# Side-chain replacements in a minibinder against an MmyB-like protein

The target was the MmyB-like transcription regulator ligand binding domain-containing protein from Actinomycetes.

Target sequence: MDELLQQFLDNQAPSPALVTDVAWNVVGYNAPFLDWFPWAAHQANQMRWAFLSPEAREQLVNWEHDWAPSYLGQIRYERARHPKNKALRCLERDILAASSEVRDMWDRREMVEHADGALRRIRLPHHRGREVAVRLVGLRPMRSDRLRLIVLMESPDEPPSGNQPNASRRVP

Starting binder sequence: VDFARLTLRQLFDLADRDPATVLRFAQSRPRSDGERVVQSYAAGHFVHHGSPDARRAAREVLRQ

A model of the two together, with the target as the first chain:
């Protein structure tokens, strides 16, 4: 892990931040990310956690609608862009083999378009089950285009029952 | 206890009720990837709510 990249992650505090490779293998994270997602210390892959670990559905609020379809769309996109990448191939194989529910979602080929900054909710494990609203910001470092940087920006004072502003949708 | 079958709520309730057993589990050699993930969550719980000794041990678990 590059020391400058780690310093950048640490400087995102209090926002949780994660760096992965193209196949979502964890490269690094900051302390707020570990606080919200203890799996990061030992689970080597974000997508394997999201689909294979039962507690992911306890933390990713409305997993079936707000997280899983978007994640599957991203996996399909990266597989198309990197057809010879073994890690991506194994990732797809393993998550589809583990769950008929996920296989059904994948086979429907439903792509859910969520722009960067789409609002999602996460339940925090060590803060009495408190839910936080976040916007996910995905970044690609210019000097390391095989890496993905993800920052979770907490949305202050967002009410649980939806406020319905005239929000434009943005392409991720 | 089959820790990999517990929900997070059940895990944390057990950690409060019997911290020694859960800490030993968190420090043990995991038998599967699922068990390793649960160990991470147990360690995180002790970092936030554990005694000074449990907190120190839990930080070491998360560092590995």
């Amino acid at each position: 892990m590059d020391e400058l990249l780690q310093q950048f992650l640490d400087n995102q505090a209090p926002s949780p931040a994660l760096v992965t490779d193209v196949a979502w293998n964890v490269v690094g994270y900051n302390a707020p990310f570990l606080d919200w997602f203890p799996w990061a210390a030992h689970q080597a892959n974000q997508m394997r956690w999201a689909f294979l670990s039962p507690e992911a559905r306890e933390q990713l609020v409305n997993w079936e609608h707000d997280w899983a379809p978007s994640y599957l769309g991203q996996i399909r996109y990266e597989r198309a862009r990197h057809p010879k990448n073994k890690a991506l191939r194994c990732l797809e194989r393993d998550i589809l083999a583990a769950s008929s529910e996920v296989r059904d979602m994948w086979d429907r080929r439903e792509m859910v378009e969520h722009a960067d900054g789409a609002l999602r909710r996460i339940r925090l494990p060590h803060h009495r089950g408190r839910e936080v609203a976040v916007r996910l910001v995905g970044l690609r470092p210019m000097r390391s285009d095989r890496l993905r940087l993800i920052v979770l920006m907490e949305s202050p004072d967002e009410p649980p029952s939806g406020n319905q502003p005239n929000a434009s949708r943005r392409v991720p | 206890v089959d820790f990999a079958r517990l929900t997070l709520r059940q895990l944390f309730d057990l950690a409060d009720r019997d911290p020694a057993t859960v800490l030993r589990f968190a420090q043990s050699r995991p038998r599967s990837d699922g068990e390793r993930v649960v160990q991470s969550y147990a360690a995180g719980h002790f970092v936030h709510h554990g005694s000074p000794d449990a907190r120190r041990a839990a930080r070491e678990v998360l560092r590995q």

All structures and outcomes described here were predicted by computation, and none was measured in an experiment.

## S40G, G44R, H48Q and H49E

The first mutant carried four replacements in binder helix 3. In the starting design, which served as the baseline, Ser40 lay against target Pro38, Gly44 grazed target His126, His48 hydrogen-bonded to target Asp35 while resting on His126, and His49 bonded to the His126 backbone. The modelled interface deteriorated sharply, and the mutant could not be placed reliably. Lost histidine bonds or crowding by arginine may have contributed, but the effects could not be separated.

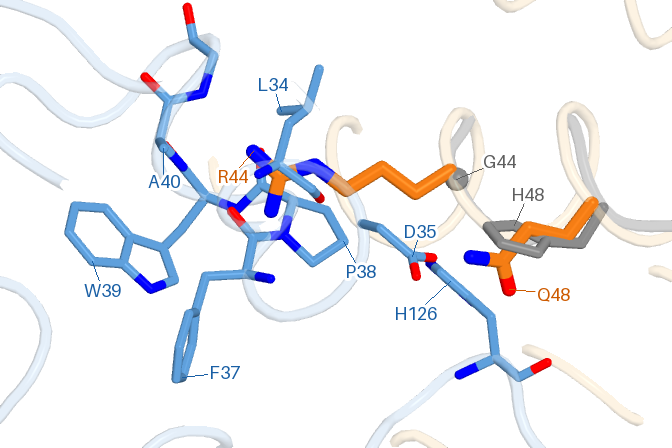
H48Q and G44R overlaid on the baseline pose, with old side chains in gray, new ones in orange and target residues, including Asp35, Pro38 and His126, in blue. Throughout, dashed lines are the polar contacts of just the one model drawn; the text goes by what most predictions agree on, which may be fewer bonds.

## G44Y

Gly44 in binder helix 3, which only brushed target His126, was replaced with tyrosine. The calculation disfavored this mutant, even though the ring reached target Leu34, Asp35, Pro38 and His126. The helix probably approached the target too closely here to accommodate a large side chain comfortably.

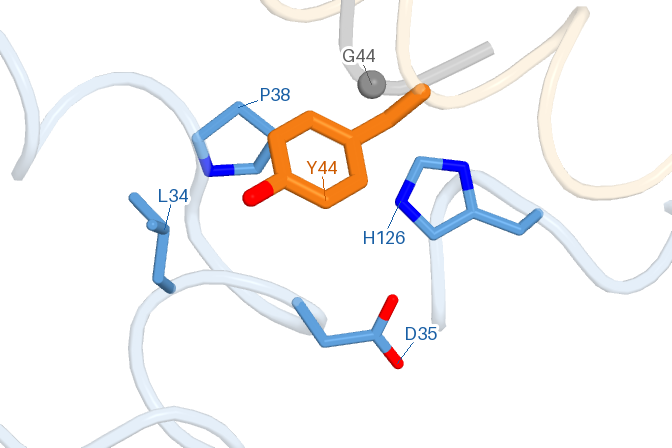
G44Y with target Leu34, Asp35, Pro38 and His126.

## F12W

In binder helix 1, Phe12 rested against Pro125 and His126 of a target loop. With tryptophan in its place, the modelled interface deteriorated. Trp12 kept contact with Pro125 and hydrogen-bonded to its backbone, but lost His126. The larger ring apparently fitted the loop less well, despite the added bond.

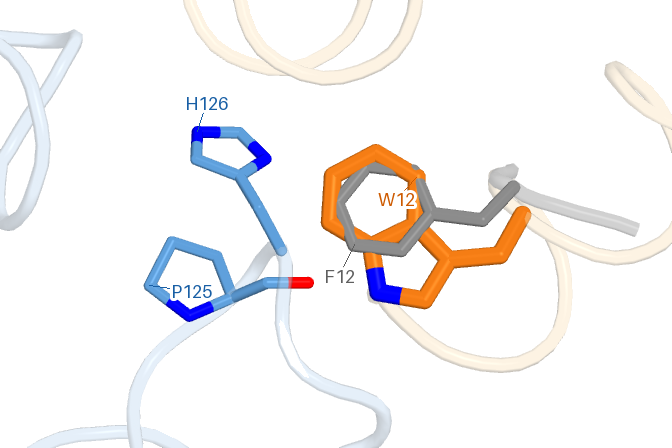
F12W beside target Pro125 and His126.

## H45N

Asparagine replaced His45, a residue of binder helix 3 in marginal contact with target His126. The mutant was strongly disfavored and yielded no dependable model of the complex. So faint an original contact did not explain so large an effect.

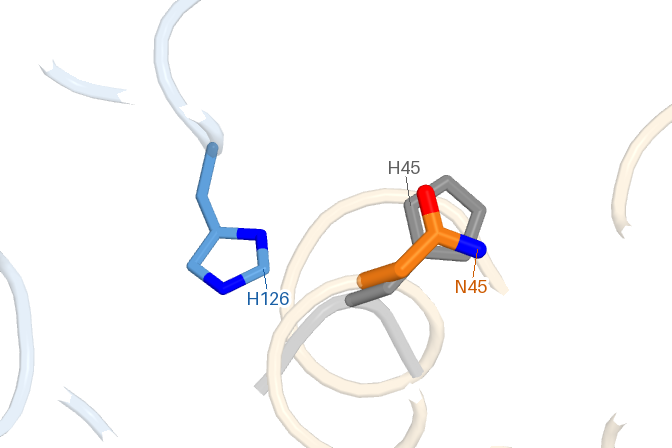
H45N near target His126.

## T7Y

Thr7, in a binder loop, made only glancing contact with target Glu58 and was exchanged for tyrosine. The modelled interface improved greatly, and this mutant became the baseline.

Tyr7 lay against Glu58, where a broad ring could cover the methylene groups of the glutamate. Binder helix 3 changed its contacts too: Ser40 gained a hydrogen bond to the backbone of target Trp39, and Tyr41 gained one to target Trp49, while Arg36 lost its bond to target His42. The benefit may therefore have come partly from a reseating of the whole binder.

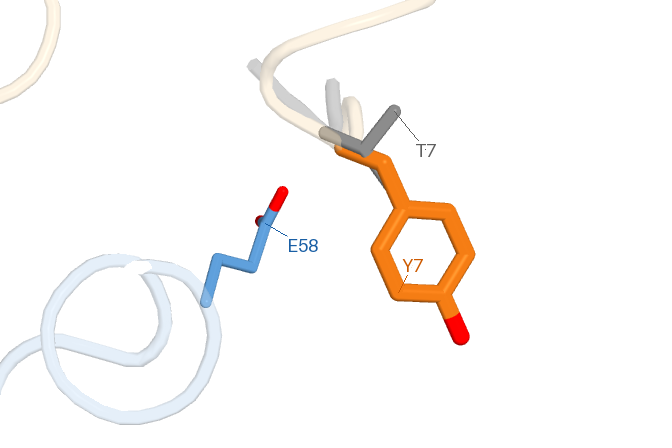
T7Y beside target Glu58.

## V38K

Val38 of binder helix 3, at the fringe of target Glu55, was changed to lysine. The modelled interface was essentially unchanged in quality, so the baseline kept valine. Lys38 lay along Glu55 and formed a salt bridge with it. The cost of desolvating the charges and restraining a flexible side chain may have cancelled the attraction.

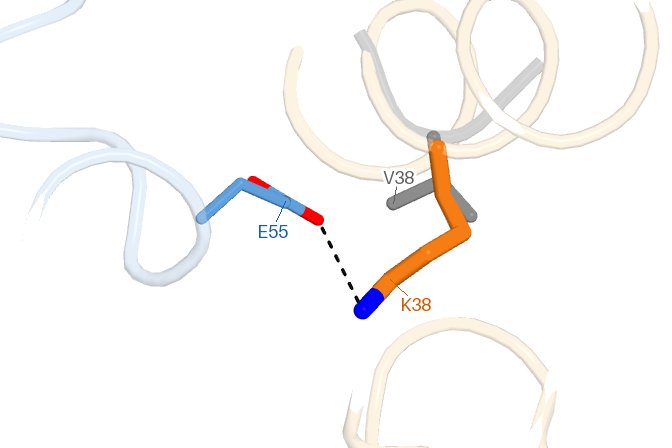
V38K with target Glu55.

## Y7S

Serine took the place of Tyr7, the binder loop residue that leaned on target Glu58. This replacement was disfavored by the calculation, and tyrosine stayed. Ser7 scarcely reached Glu58, and the hydrogen bonds from binder Ser40 and Tyr41 to target Trp39 and Trp49 disappeared. This supported the idea that, in this background, the ring helped to seat helix 3.

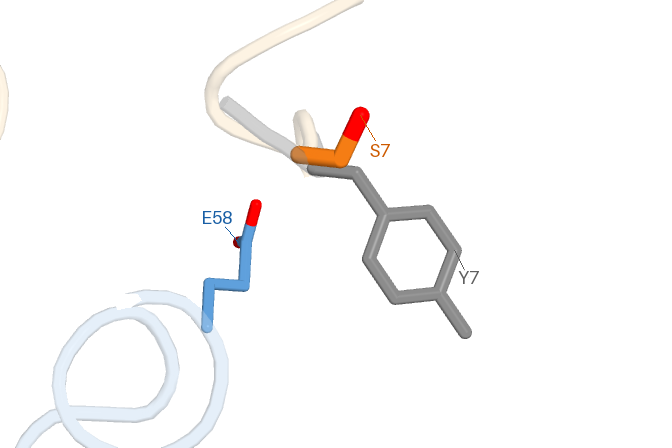
Y7S next to target Glu58.

## L8Y

Leu8 in binder helix 1 nestled against target Glu55 and Glu58 and made a backbone hydrogen bond to the latter. When it became tyrosine, the modelled interface deteriorated severely. Tyr8 touched target Glu58 and Pro125 but had neither the Glu55 contact nor the hydrogen bond. The long, rigid ring probably could not fit where leucine had.

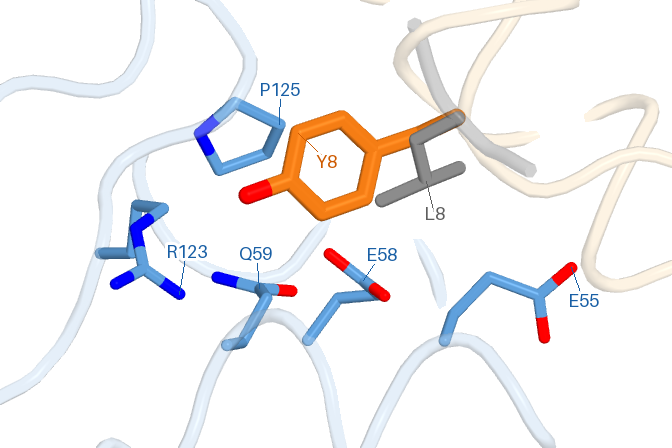
L8Y among target Glu55, Glu58, Gln59, Arg123 and Pro125.

## F12A

Binder Phe12, whose ring covered target Pro125 and His126, was shortened to alanine. The calculation strongly disfavored the mutant and found no reliable placement for it. A methyl group was presumably too short to reach the target loop, and it offered no polar interaction in exchange.

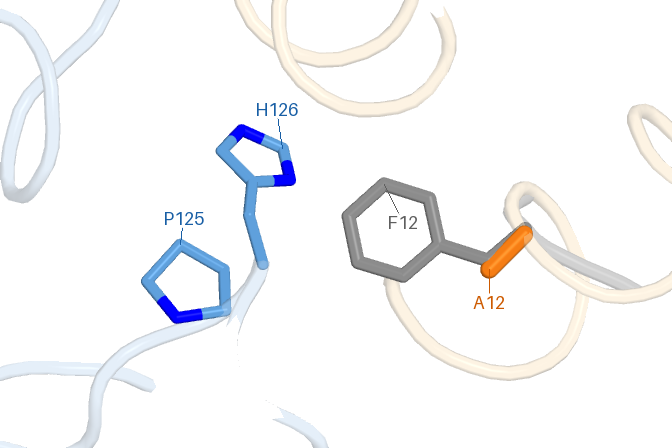
F12A superimposed on the baseline pose, with target Pro125 and His126.

## Q10E, F12N, G44M and L62F

These replacements spanned three binder helices. In helix 1, Gln10 had no consistent partner and Phe12 met target Pro125 and His126. Gly44 in helix 3 skimmed His126, and Leu62 in helix 4 touched target Ala41. The modelled interface deteriorated markedly, leaving no trustworthy contacts to inspect. Bulk at position 44 was a plausible cause, given G44Y, but this mutant did not isolate it.

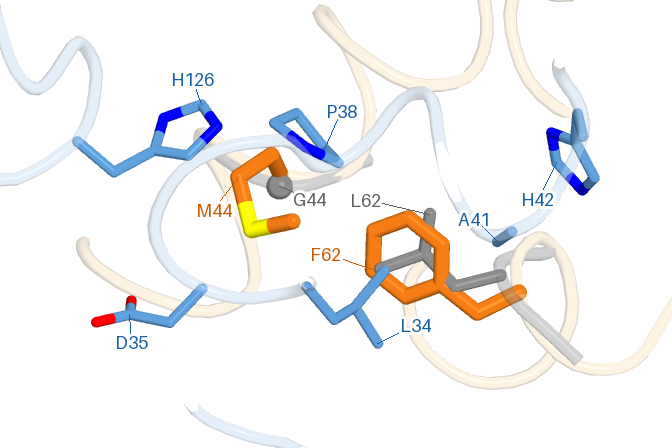
L62F and G44M laid onto the baseline pose near target Leu34, Pro38, Ala41 and His126.

## R36E

Arg36 in binder helix 3 lay against target His42, and replacement with glutamate reversed its charge. The mutant was heavily disfavored, with no well-defined binding arrangement. The shorter side chain may have lost His42, and its negative charge may have been unwelcome at a site already rich in acidic residues.

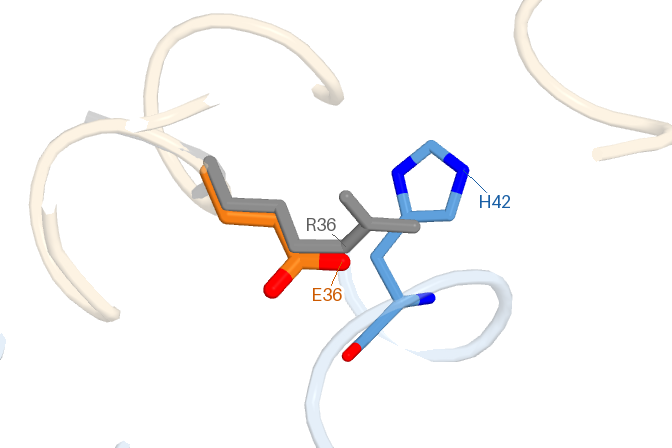
R36E overlaid on the baseline pose beside target His42.

## V61H

Histidine was substituted for Val61 of binder helix 4, which hydrogen-bonded through its backbone to target His42. The modelled interface deteriorated. His61 both touched His42 and hydrogen-bonded to it, so the contacts gave no clear reason for the decline.

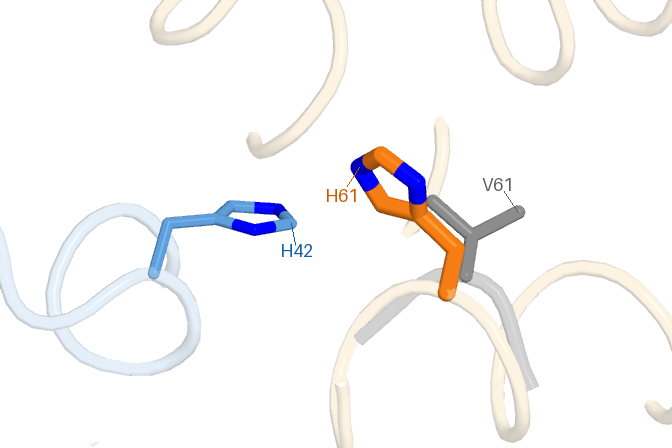
V61H with target His42.

## Y7T, F12N, V37I and L62F

Before these four replacements, binder Tyr7 rested on target Glu58, Phe12 on target Pro125 and His126, and Leu62 on target Ala41. Val37 in binder helix 3 only just reached target Trp39, Trp49, Ser53 and Glu55. The calculation favored the combination, and all four replacements entered the baseline.

Ile37, larger than valine by one carbon, settled against Trp39 and Trp49, while Phe62 spread across target Leu34, Pro38 and Ala41. Asn12 hydrogen-bonded to the Pro125 backbone, as an alanine side chain could not. Thr7 had little contact with Glu58, yet the helix 3 hydrogen bonds that had appeared with Tyr7 persisted. Fuller hydrophobic packing plausibly outweighed the loss of the rings at positions 7 and 12, although no single replacement could be credited.

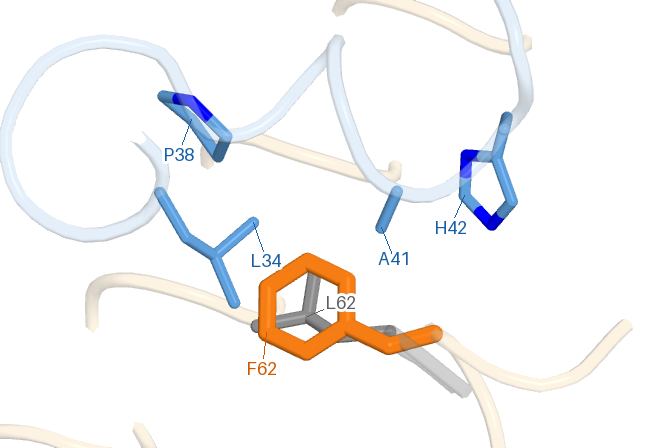
L62F with target Leu34, Pro38, Ala41 and His42.

## S40T

Ser40 in binder helix 3 touched target Pro38 and hydrogen-bonded to the backbone of target Trp39. Threonine in this position was neither favored nor disfavored to any clear degree, and serine was retained. Thr40 preserved the bond and extended its packing to target Trp39 and His42. The shared hydroxyl probably did the useful work, with the extra methyl group merely tolerated. A new backbone hydrogen bond from binder His45 to target His126 likewise brought no evident gain.

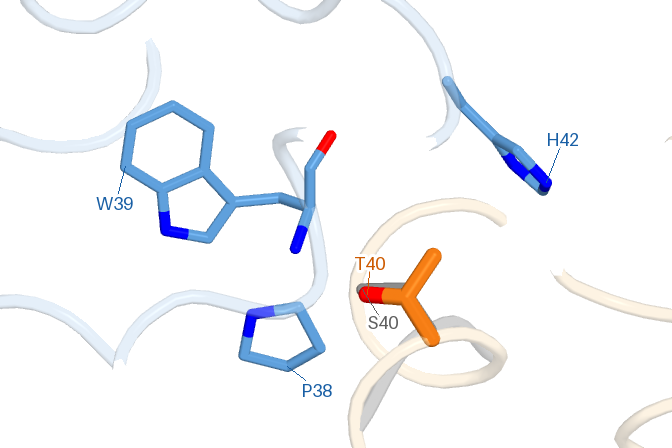
S40T beside target Pro38, Trp39 and His42.

## L8K

Lysine replaced binder Leu8, which sat against target Glu55 and Glu58 with its backbone bonded to Glu58. The modelled interface deteriorated steeply, and the binder's position became uncertain. Neighboring glutamates were evidently not enough to make a positive charge useful. Together with L8Y, the result suggested a need for a compact, nonpolar side chain.

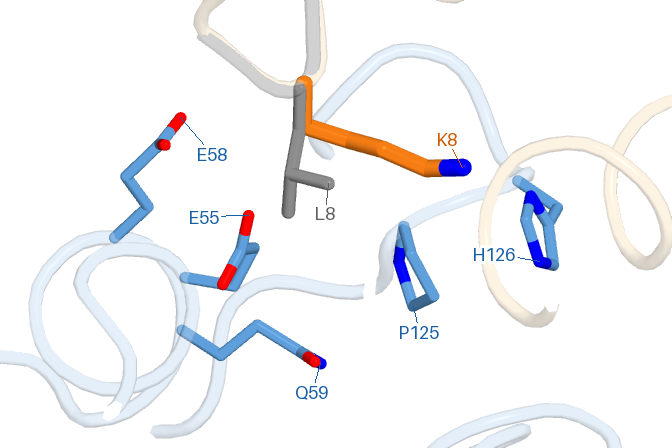
L8K superimposed on the baseline pose near target Glu55, Glu58, Gln59 and Pro125.

## S40T, H45G, V61I and F62L

This mutant altered binder helices 3 and 4. Ser40 had engaged target Pro38 and Trp39, His45 had brushed target His126, the Val61 backbone had bonded to target His42, and Phe62 had covered target Leu34, Pro38 and Ala41. The calculation strongly disfavored the set and produced no credible complex. Since S40T alone had been neutral, suspicion fell on the others. Glycine might have loosened helix 3, and leucine might have covered less of the hydrophobic patch.

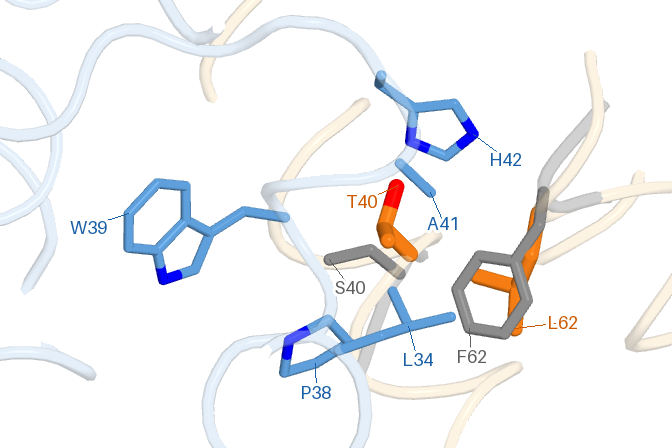
S40T and F62L laid onto the baseline pose, with target Leu34, Pro38, Trp39, Ala41 and His42.

## T7R, I37V, Y41N and V61E

Among the binder residues replaced here, Tyr41 in helix 3 had the widest reach, touching target Pro38, Trp39, Glu55, Gln59 and Pro125 and hydrogen-bonding to Trp49 and Gln59. Binder Thr7 grazed target Glu58, Ile37 met the two target tryptophans, and Val61 bonded to target His42. The modelled interface deteriorated greatly, and no new contacts could be assigned. Removal of the central tyrosine ring seemed the likeliest cause, though it was not tested alone.

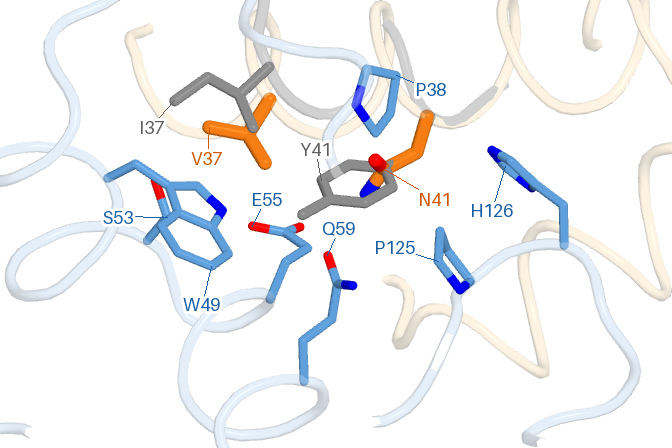
Y41N and I37V overlaid on the baseline pose near target Pro38, Trp49, Glu55, Gln59 and Pro125.

## L8N, I37L, H45N and H48S

In the baseline, binder Leu8 contacted target Glu55 and Glu58, and Ile37 contacted target Trp39 and Trp49. Binder His45 lay at the edge of target His126, while His48 rested on both His126 and target Asp35, hydrogen-bonding to the aspartate. Replacing all four was strongly disfavored, and the binder found no convincing position. H45N had been damaging alone in an earlier background, as had other replacements of Leu8, so several losses may have combined.

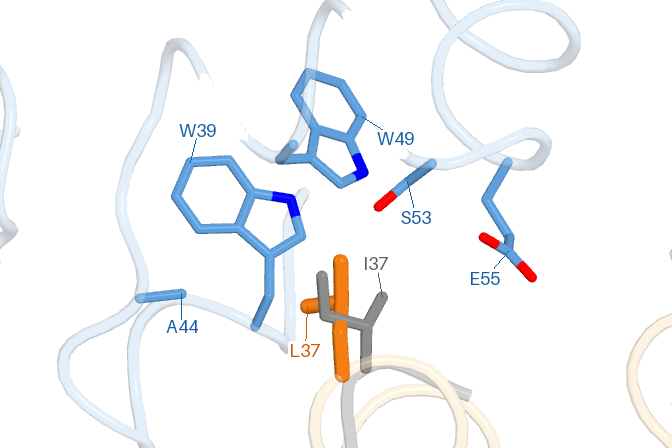
I37L superimposed on the baseline pose among target Trp39, Ala44, Trp49, Ser53 and Glu55.

## The resulting design and the target's preferences

The best design overall was the Y7T, F12N, V37I and L62F mutant. Because position 7 had returned to threonine, it differed from the start only by F12N, V37I and L62F. The calculation favored it greatly over the start and modelled its interface with confidence.

Final binder sequence: VDFARLTLRQLNDLADRDPATVLRFAQSRPRSDGERIVQSYAAGHFVHHGSPDARRAAREVFRQ

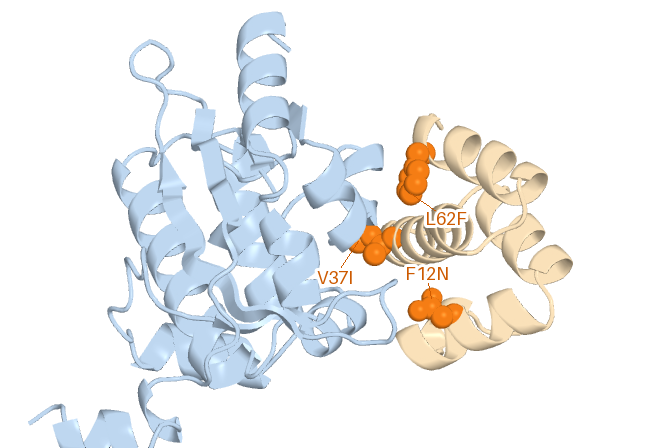
The final complex, with the target in pale blue, the binder in pale orange and side chains that differ from the start as orange spheres.

The predictions favored an interface centered on binder helix 3. There, Tyr41 combined broad aromatic packing with hydrogen bonds, Ile37 supplied a branched hydrophobic group for target Trp39 and Trp49, and serine or threonine at position 40 bonded to the Trp39 backbone. Binder Arg36 lay against target His42, and His48 and His49 provided polar contacts to target Asp35 and His126. Histidine was also preferred at position 45, for reasons its contacts did not reveal.

On the binder's flanks, the predictions favored leucine at position 8 and a side chain at position 12 that could engage target Pro125, either phenylalanine or, in the final combination, asparagine. That combination also placed Phe62 over target Leu34, Pro38 and Ala41, and kept Val61 beside target His42. Tyrosine at position 7 helped in one background but was not indispensable.

The replacements to avoid, according to the calculation, were bulk at position 44, tyrosine or lysine at 8, alanine or tryptophan at 12, glutamate at 36, asparagine at 45 and histidine at 61. An added contact or salt bridge did not by itself improve the modelled interface.